# A nanobody against a bacterial NUDIX domain-containing protein

The target is a bacterial NUDIX domain-containing protein, with this sequence: MIATKACPIVLHSRHGIVHILAFKHPAAGHQLVKGTIEHGESSPEAAIRELCEESGICDAHVVSDLGLWNASYQEQIWSFQLCESGAELPDEWTFETSDDGGHTFAFYWHPLQRDLPEQCHPLFQSALREVRVRIGALTRPA

The starting nanobody, numbered sequentially rather than by an antibody scheme, is: DVQLQESGGGLVQAGGSLRLSCAASGSLLNLLLVGWWRQAPGKEREFVARILKGTDIRLADSVKGRFTISIDSAENTLALQMNRLKPEDTAVYYCFAMALASYWGQGTQVTVSS

Every structure and every effect on binding described here is a computed prediction, not a measurement.

## CDR2 and the target strand around Val63

The first variant carries Asp56Asn in the binder's CDR2, and the calculation rates it about level with the starting design. The replacement removes a negative charge while keeping the size of the side chain, and both residues only graze the target's Val63. Elsewhere, the binder's Asn30 gains a main-chain hydrogen bond with target Thr139, to no evident benefit. The starting sequence remains the working design.

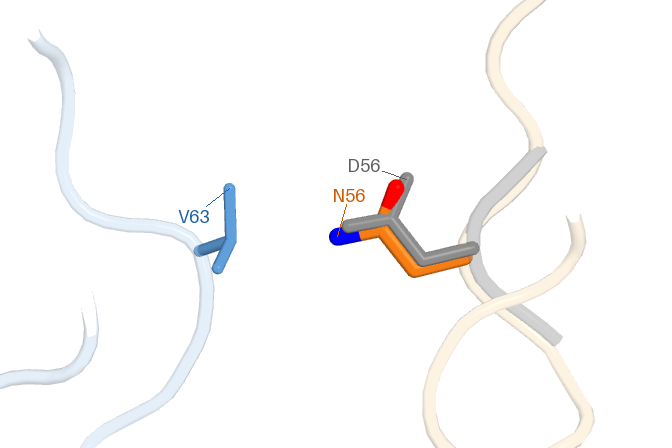
Asp56Asn is shown beside target Val63, with the old side chain in gray, the new one in orange and target residues in blue. In every panel, a dashed line is a polar contact in that particular model; the text follows the consensus of the predictions, so the two can differ.

The next variant combines Leu31Phe in CDR1 with Lys53Arg and Asp56Asn in CDR2, and it is a better predicted binder. Phe31, like the leucine before it, only brushes target Thr139. Arg53 preserves the lysine's positive charge, its hydrogen bond to target Ser64 and its contact with target Leu138. Asn56, whose amide can donate a hydrogen bond, now makes one to the backbone of target Val63. In CDR1, Asn30 settles against target Thr139, while Leu32 loses its contact with target Ile135.

Asp56Asn makes little difference alone, and the other two replacements are not tested singly, so the gain belongs to the combination. All three enter the working design.

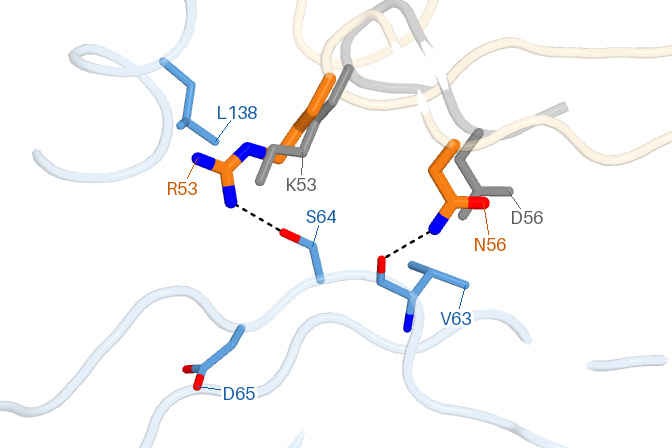
Lys53Arg and Asp56Asn are shown with target Val63, Ser64, Asp65 and Leu138.

## CDR3 and the neighboring loops

Leu29Tyr in CDR1, Arg58Phe in CDR2 and Ala101Gly in CDR3 are introduced together, and the calculation strongly disfavors the result. The variant cannot be placed reliably on the target, so only the old contacts can be examined. Leu29 and Ala101 touch the target lightly, whereas Arg58 forms a salt bridge with target Glu84 and a hydrogen bond with target His61. Phenylalanine can make neither bond. That is a plausible cost, but this variant cannot apportion the loss among its replacements, and none is kept.

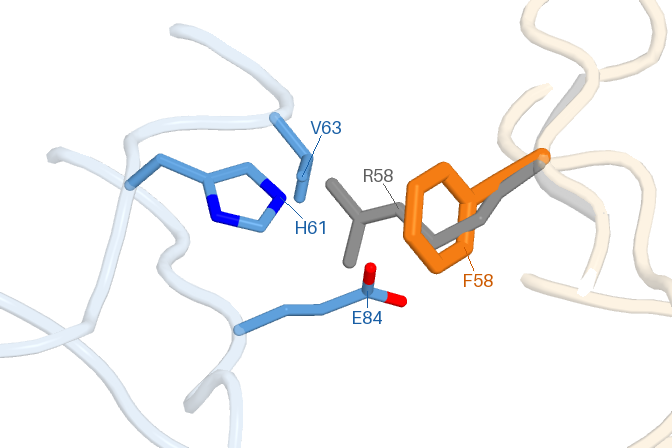
Arg58Phe is shown near target His61, Val63 and Glu84, with the variant superimposed on the earlier design's pose.

With Ala101Gly alone, the modelled interaction gets much weaker. Alanine and glycine make the same glancing contacts with target Gly16, Val18 and Gln113, so the contacts do not explain the drop. Glycine allows a backbone more freedom, and it may loosen CDR3 between the binder's Leu100 and Ser102, both of which hydrogen-bond to the target. Ala101 stays. Since this replacement is so costly by itself, the preceding variant says little about its two companions.

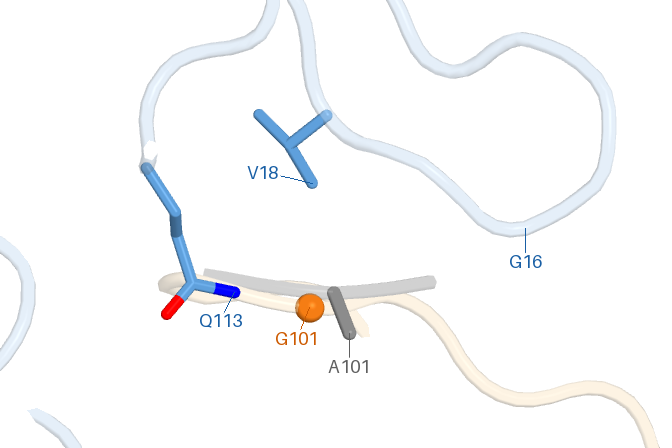
Ala101Gly is shown with target Gly16, Val18 and Gln113.

Met98Phe, also in CDR3, gives a far poorer predicted binder. Methionine lies against the target's strand residues Leu11 and Val18, while the phenylalanine variant has no dependable modelled position on the target. Both side chains are hydrophobic, but methionine is slender and can bend to fit a surface. A broad, rigid ring is probably harder to accommodate here, and the working design retains Met98.

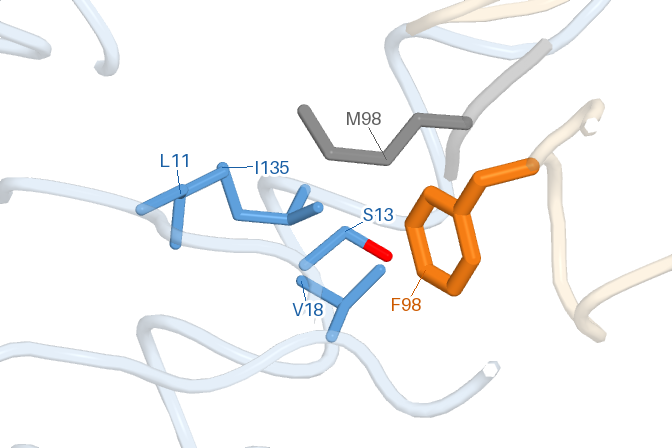
Met98Phe is shown with target Leu11, Ser13, Val18 and Ile135.

## The hydrophobic face of the strands and helix

When Leu52Val is made in CDR2, the modelled interaction gets stronger. Leucine contacts target Val63 and Leu82, whereas the shorter valine reaches only Val63. At the same time, the binder's Leu32 regains its contact with Ile135 on the target helix. One interpretation is that a compact side chain at position 52 lets the neighboring loops seat more comfortably, which outweighs the contact given up. Val52 joins the working design.

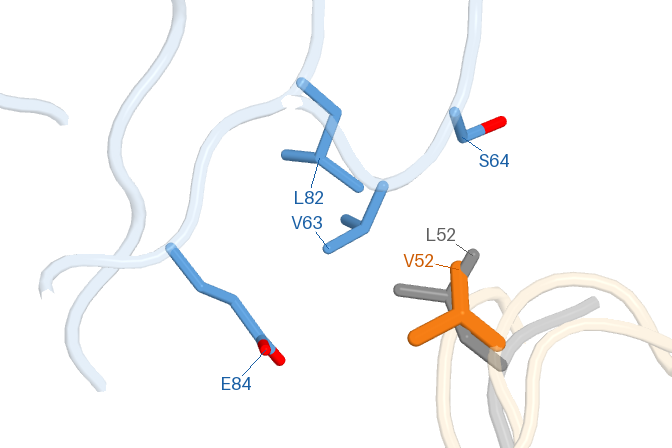
Leu52Val is shown with target Val63, Ser64, Leu82 and Glu84.

Leu32Ile in CDR1 leaves predicted binding essentially unchanged. Leucine touches target Leu82, Ile135 and Leu138, and isoleucine keeps Leu82 and Leu138 but lets go of Ile135. The two isomers offer the same hydrophobic volume, and this patch appears to tolerate either branching pattern. With nothing gained, Leu32 remains.

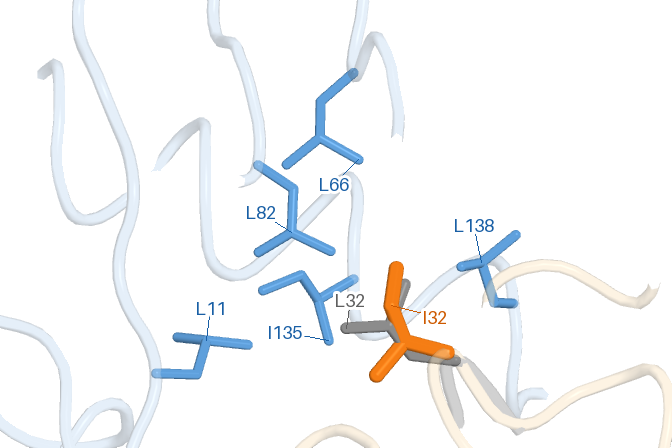
Leu32Ile is shown among target Leu11, Leu66, Leu82, Ile135 and Leu138.

Val52Gln in CDR2 is heavily disfavored by the calculation. Glutamine maintains the contact with target Val63 and even adds a hydrogen bond to target Glu84, but the binder's Asn30 loses its main-chain hydrogen bond with target Thr139. The longer side chain may crowd a site that suits valine, and its polar amide must shed water to sit beside a nonpolar surface. A new hydrogen bond does not necessarily repay such costs. Val52 is retained.

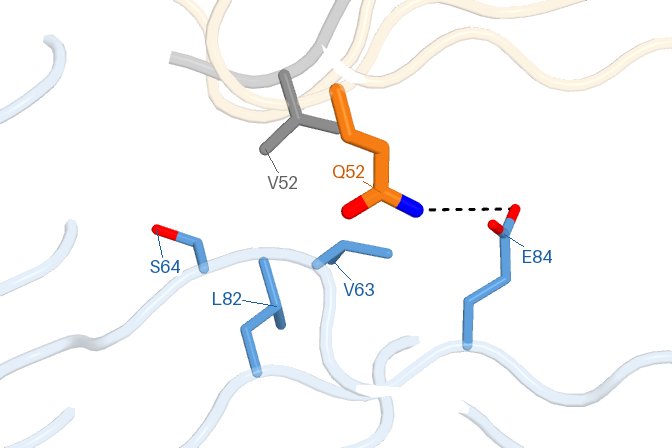
Val52Gln is shown with target Val63, Ser64, Leu82 and Glu84.

The variant with Leu100Ile in CDR3 is a poorer predicted binder. Leucine nestles among target Leu112 and Gln113 and the helix residues Arg132, Ile135 and Gly136, and its backbone hydrogen-bonds to Gln113. Isoleucine preserves that bond and the contacts with Gln113 and Ile135, but no longer reaches the others. Because it branches closer to the backbone, it probably fills the far end of the site less well. The exchange tolerated at position 32 thus has a price here, and Leu100 stays.

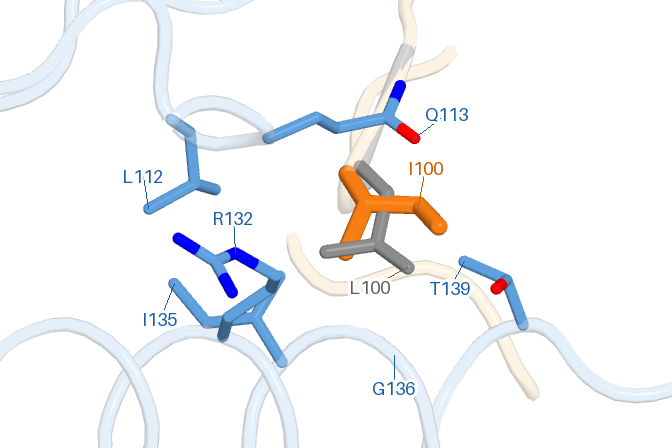
Leu100Ile is shown with target Leu112, Gln113, Arg132, Ile135, Gly136 and Thr139.

## CDR1 and the target's C-terminal segment

Leu29Tyr, now made on its own in CDR1, is favored by the calculation. Leucine only skims target Leu138, but tyrosine rests against target Arg140 and Pro141, whose side chains are both good partners for an aromatic ring.

The surrounding contacts also rearrange. The binder's Asn30 trades its interactions with target Thr139 for a hydrogen bond to the backbone of target Leu138. The binder's Arg53 gains a hydrogen bond to the Thr139 backbone and a contact with Pro141, while its Leu32 releases target Ile135. Tyrosine seems to help CDR1 and CDR2 hold the target's tail between them. Tyr29 enters the working design, showing that a replacement discarded as part of a group can be worth testing alone.

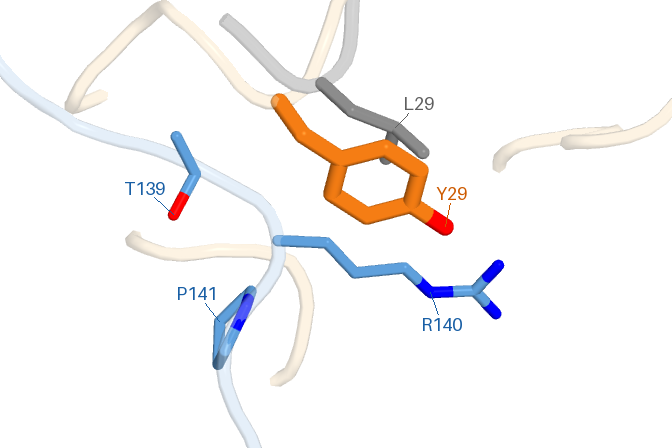
Leu29Tyr is shown with target Thr139, Arg140 and Pro141.

With Leu33Gly in CDR1, the modelled interaction weakens sharply. Leucine makes only marginal contact with target Glu84, and glycine makes no consistent contact at all. The larger changes lie elsewhere: the binder's Tyr29 leaves target Arg140 and Pro141, and its Asn30 loses the bond to target Leu138. New contacts from binder Arg53 to target Ser64 and from binder Ala99 to target Thr139 do not compensate. Leu33 probably supports the shape of the loop, and it is kept.

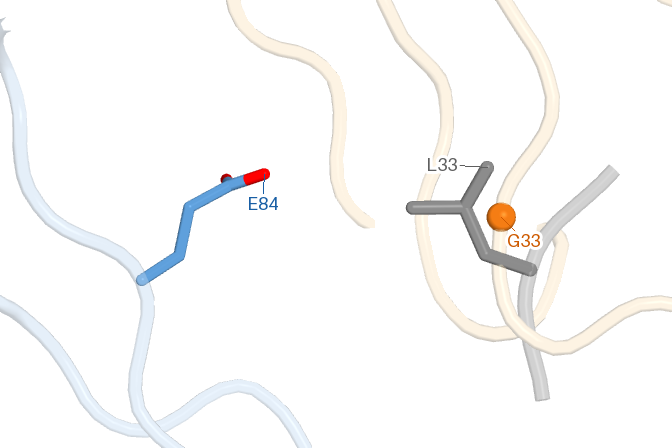
Leu33Gly is shown beside target Glu84.

Leu32Thr, one position earlier, also yields a much poorer predicted binder. Threonine touches target Ile135 and hydrogen-bonds to its backbone, but abandons leucine's contacts with target Leu82 and Leu138. The binder's Tyr29 gains backbone hydrogen bonding with target Thr139. However, binder Asn30 loses its bond to Leu138, and binder Arg53 gives up Leu138 and Thr139 for target Ser64. Since isoleucine is tolerated here, threonine's smaller size and polarity are likelier causes than its branching. Leu32 is retained.

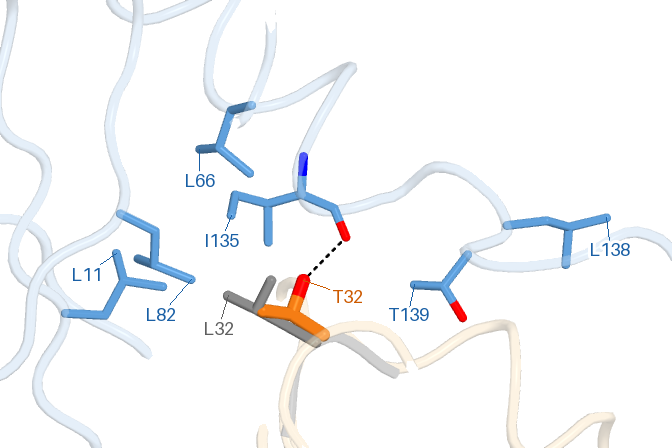
Leu32Thr is shown with target Leu11, Leu66, Leu82, Ile135, Leu138 and Thr139.

## Across the target's strands and tail

Val52Leu restores the original CDR2 residue, and the calculation strongly disfavors it. Both side chains contact target Val63, so little changes locally. Farther away, binder Tyr29 loses target Pro141, binder Asn30 loses its bond to target Leu138, and binder Arg53 switches its hydrogen bond from target Thr139 to Ser64. Valine has now outperformed both leucine and glutamine, which suggests that extra length here disturbs the seating of the loops. Val52 stays.

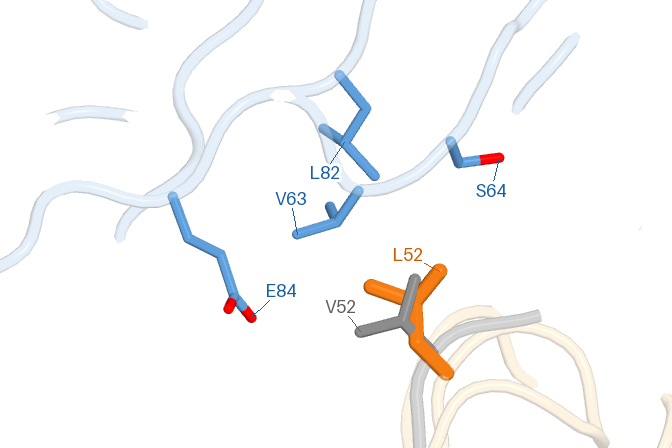
Val52Leu is shown with target Val63, Ser64, Leu82 and Glu84.

Arg50His in CDR2 makes the modelled interaction much weaker. Arginine forms a salt bridge with target Glu84, whereas histidine, shorter and mostly uncharged at neutral pH, offers only a hydrogen bond. The binder's Tyr29 also loses target Arg140 and Pro141, and its Asn30 loses the bond to target Leu138. The charge pair may therefore help position the whole binder. The working design keeps Arg50.

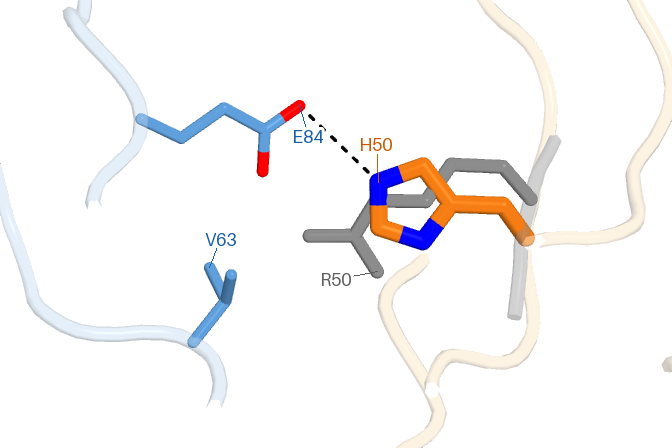
Arg50His is shown with target Val63 and Glu84.

The Arg53Ala variant, also in CDR2, is a far poorer predicted binder. Arginine lies along target Leu138 and Pro141 and donates a hydrogen bond to the backbone of target Thr139. Alanine retains only the Leu138 contact. Hydrogen bonds from binder Asn30 to target Leu138 and from the binder's framework Ser73 to target Arg140 also disappear. A long side chain with a donor at its tip appears to steady the target's tail, and Arg53 remains.

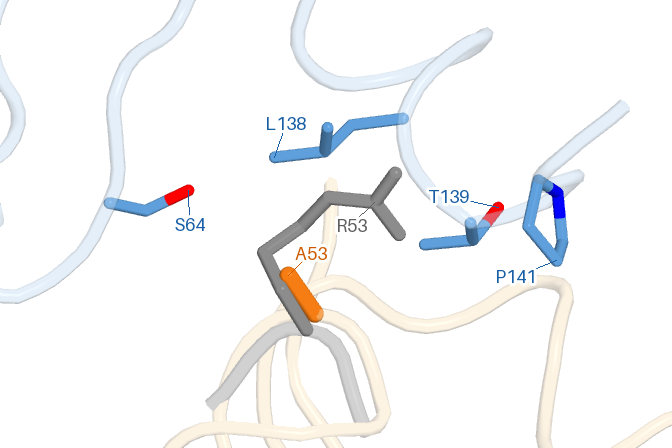
Arg53Ala is shown with target Ser64, Leu138, Thr139 and Pro141.

Tyr29Phe in CDR1 is disfavored by the calculation. Although it lacks only the hydroxyl group, phenylalanine leaves target Arg140 and Pro141 and just grazes target Leu138, much as leucine does. Binder Asn30 loses its bond to Leu138, binder Arg53 exchanges target Thr139 and Pro141 for Ser64, and binder Leu32 returns to target Ile135. An aromatic ring alone is apparently insufficient. The tyrosine hydroxyl has no identified bonding partner on the target, so the contacts leave its role unexplained. Tyr29 is kept.

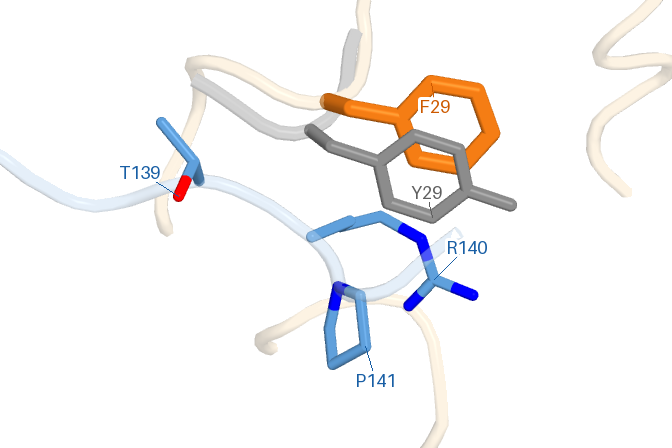
Tyr29Phe is shown with target Thr139, Arg140 and Pro141.

## The assembled interface

The best design overall carries Leu29Tyr, Leu31Phe, Leu52Val, Lys53Arg and Asp56Asn. It is a far better predicted binder than the starting nanobody, and its interface is modelled with confidence.

Its sequence is: DVQLQESGGGLVQAGGSLRLSCAASGSLYNFLLVGWWRQAPGKEREFVARIVRGTNIRLADSVKGRFTISIDSAENTLALQMNRLKPEDTAVYYCFAMALASYWGQGTQVTVSS

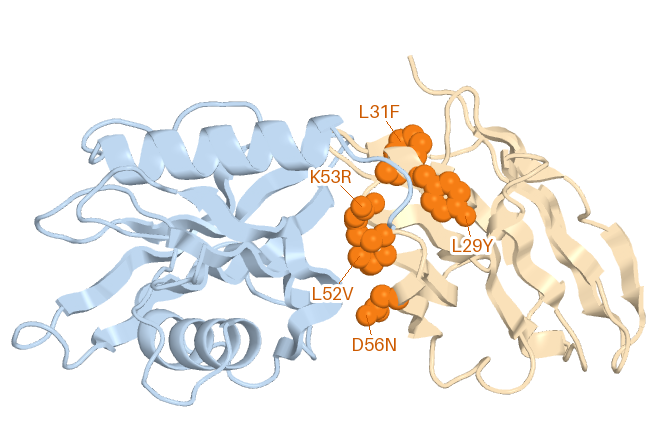
The final complex is shown with the target in pale blue, the binder in pale orange and the side chains that differ from the start as orange spheres.

## What the target asks of a binder

The predictions favor hydrophobic side chains matched in shape to each site. These are leucine at binder position 100 against the target helix, flexible methionine at 98 against target Leu11 and Val18, leucine or isoleucine at 32 against target Leu82 and Leu138, and compact valine at 52 against target Val63.

They also favor positive charge facing target Glu84. Binder Arg50 and Arg58 both supply it, though only Arg50 is tested alone. At the target's tail, from Leu138 to Pro141, the calculation prefers tyrosine at binder position 29 and a long hydrogen-bond donor such as arginine at 53. The binder's Asn30, Asn56, Ser73 and Ser102 add hydrogen bonds whose individual worth is not established.

The predictions argue against a phenylalanine ring at binder position 98, early branching at 100, longer side chains at 52 and a small polar residue at 32. They likewise disfavor histidine at 50, alanine at 53 and phenylalanine in place of Tyr29. Glycine is best avoided at 33 and 101, where residues that scarcely touch the target may hold the binding loops in shape.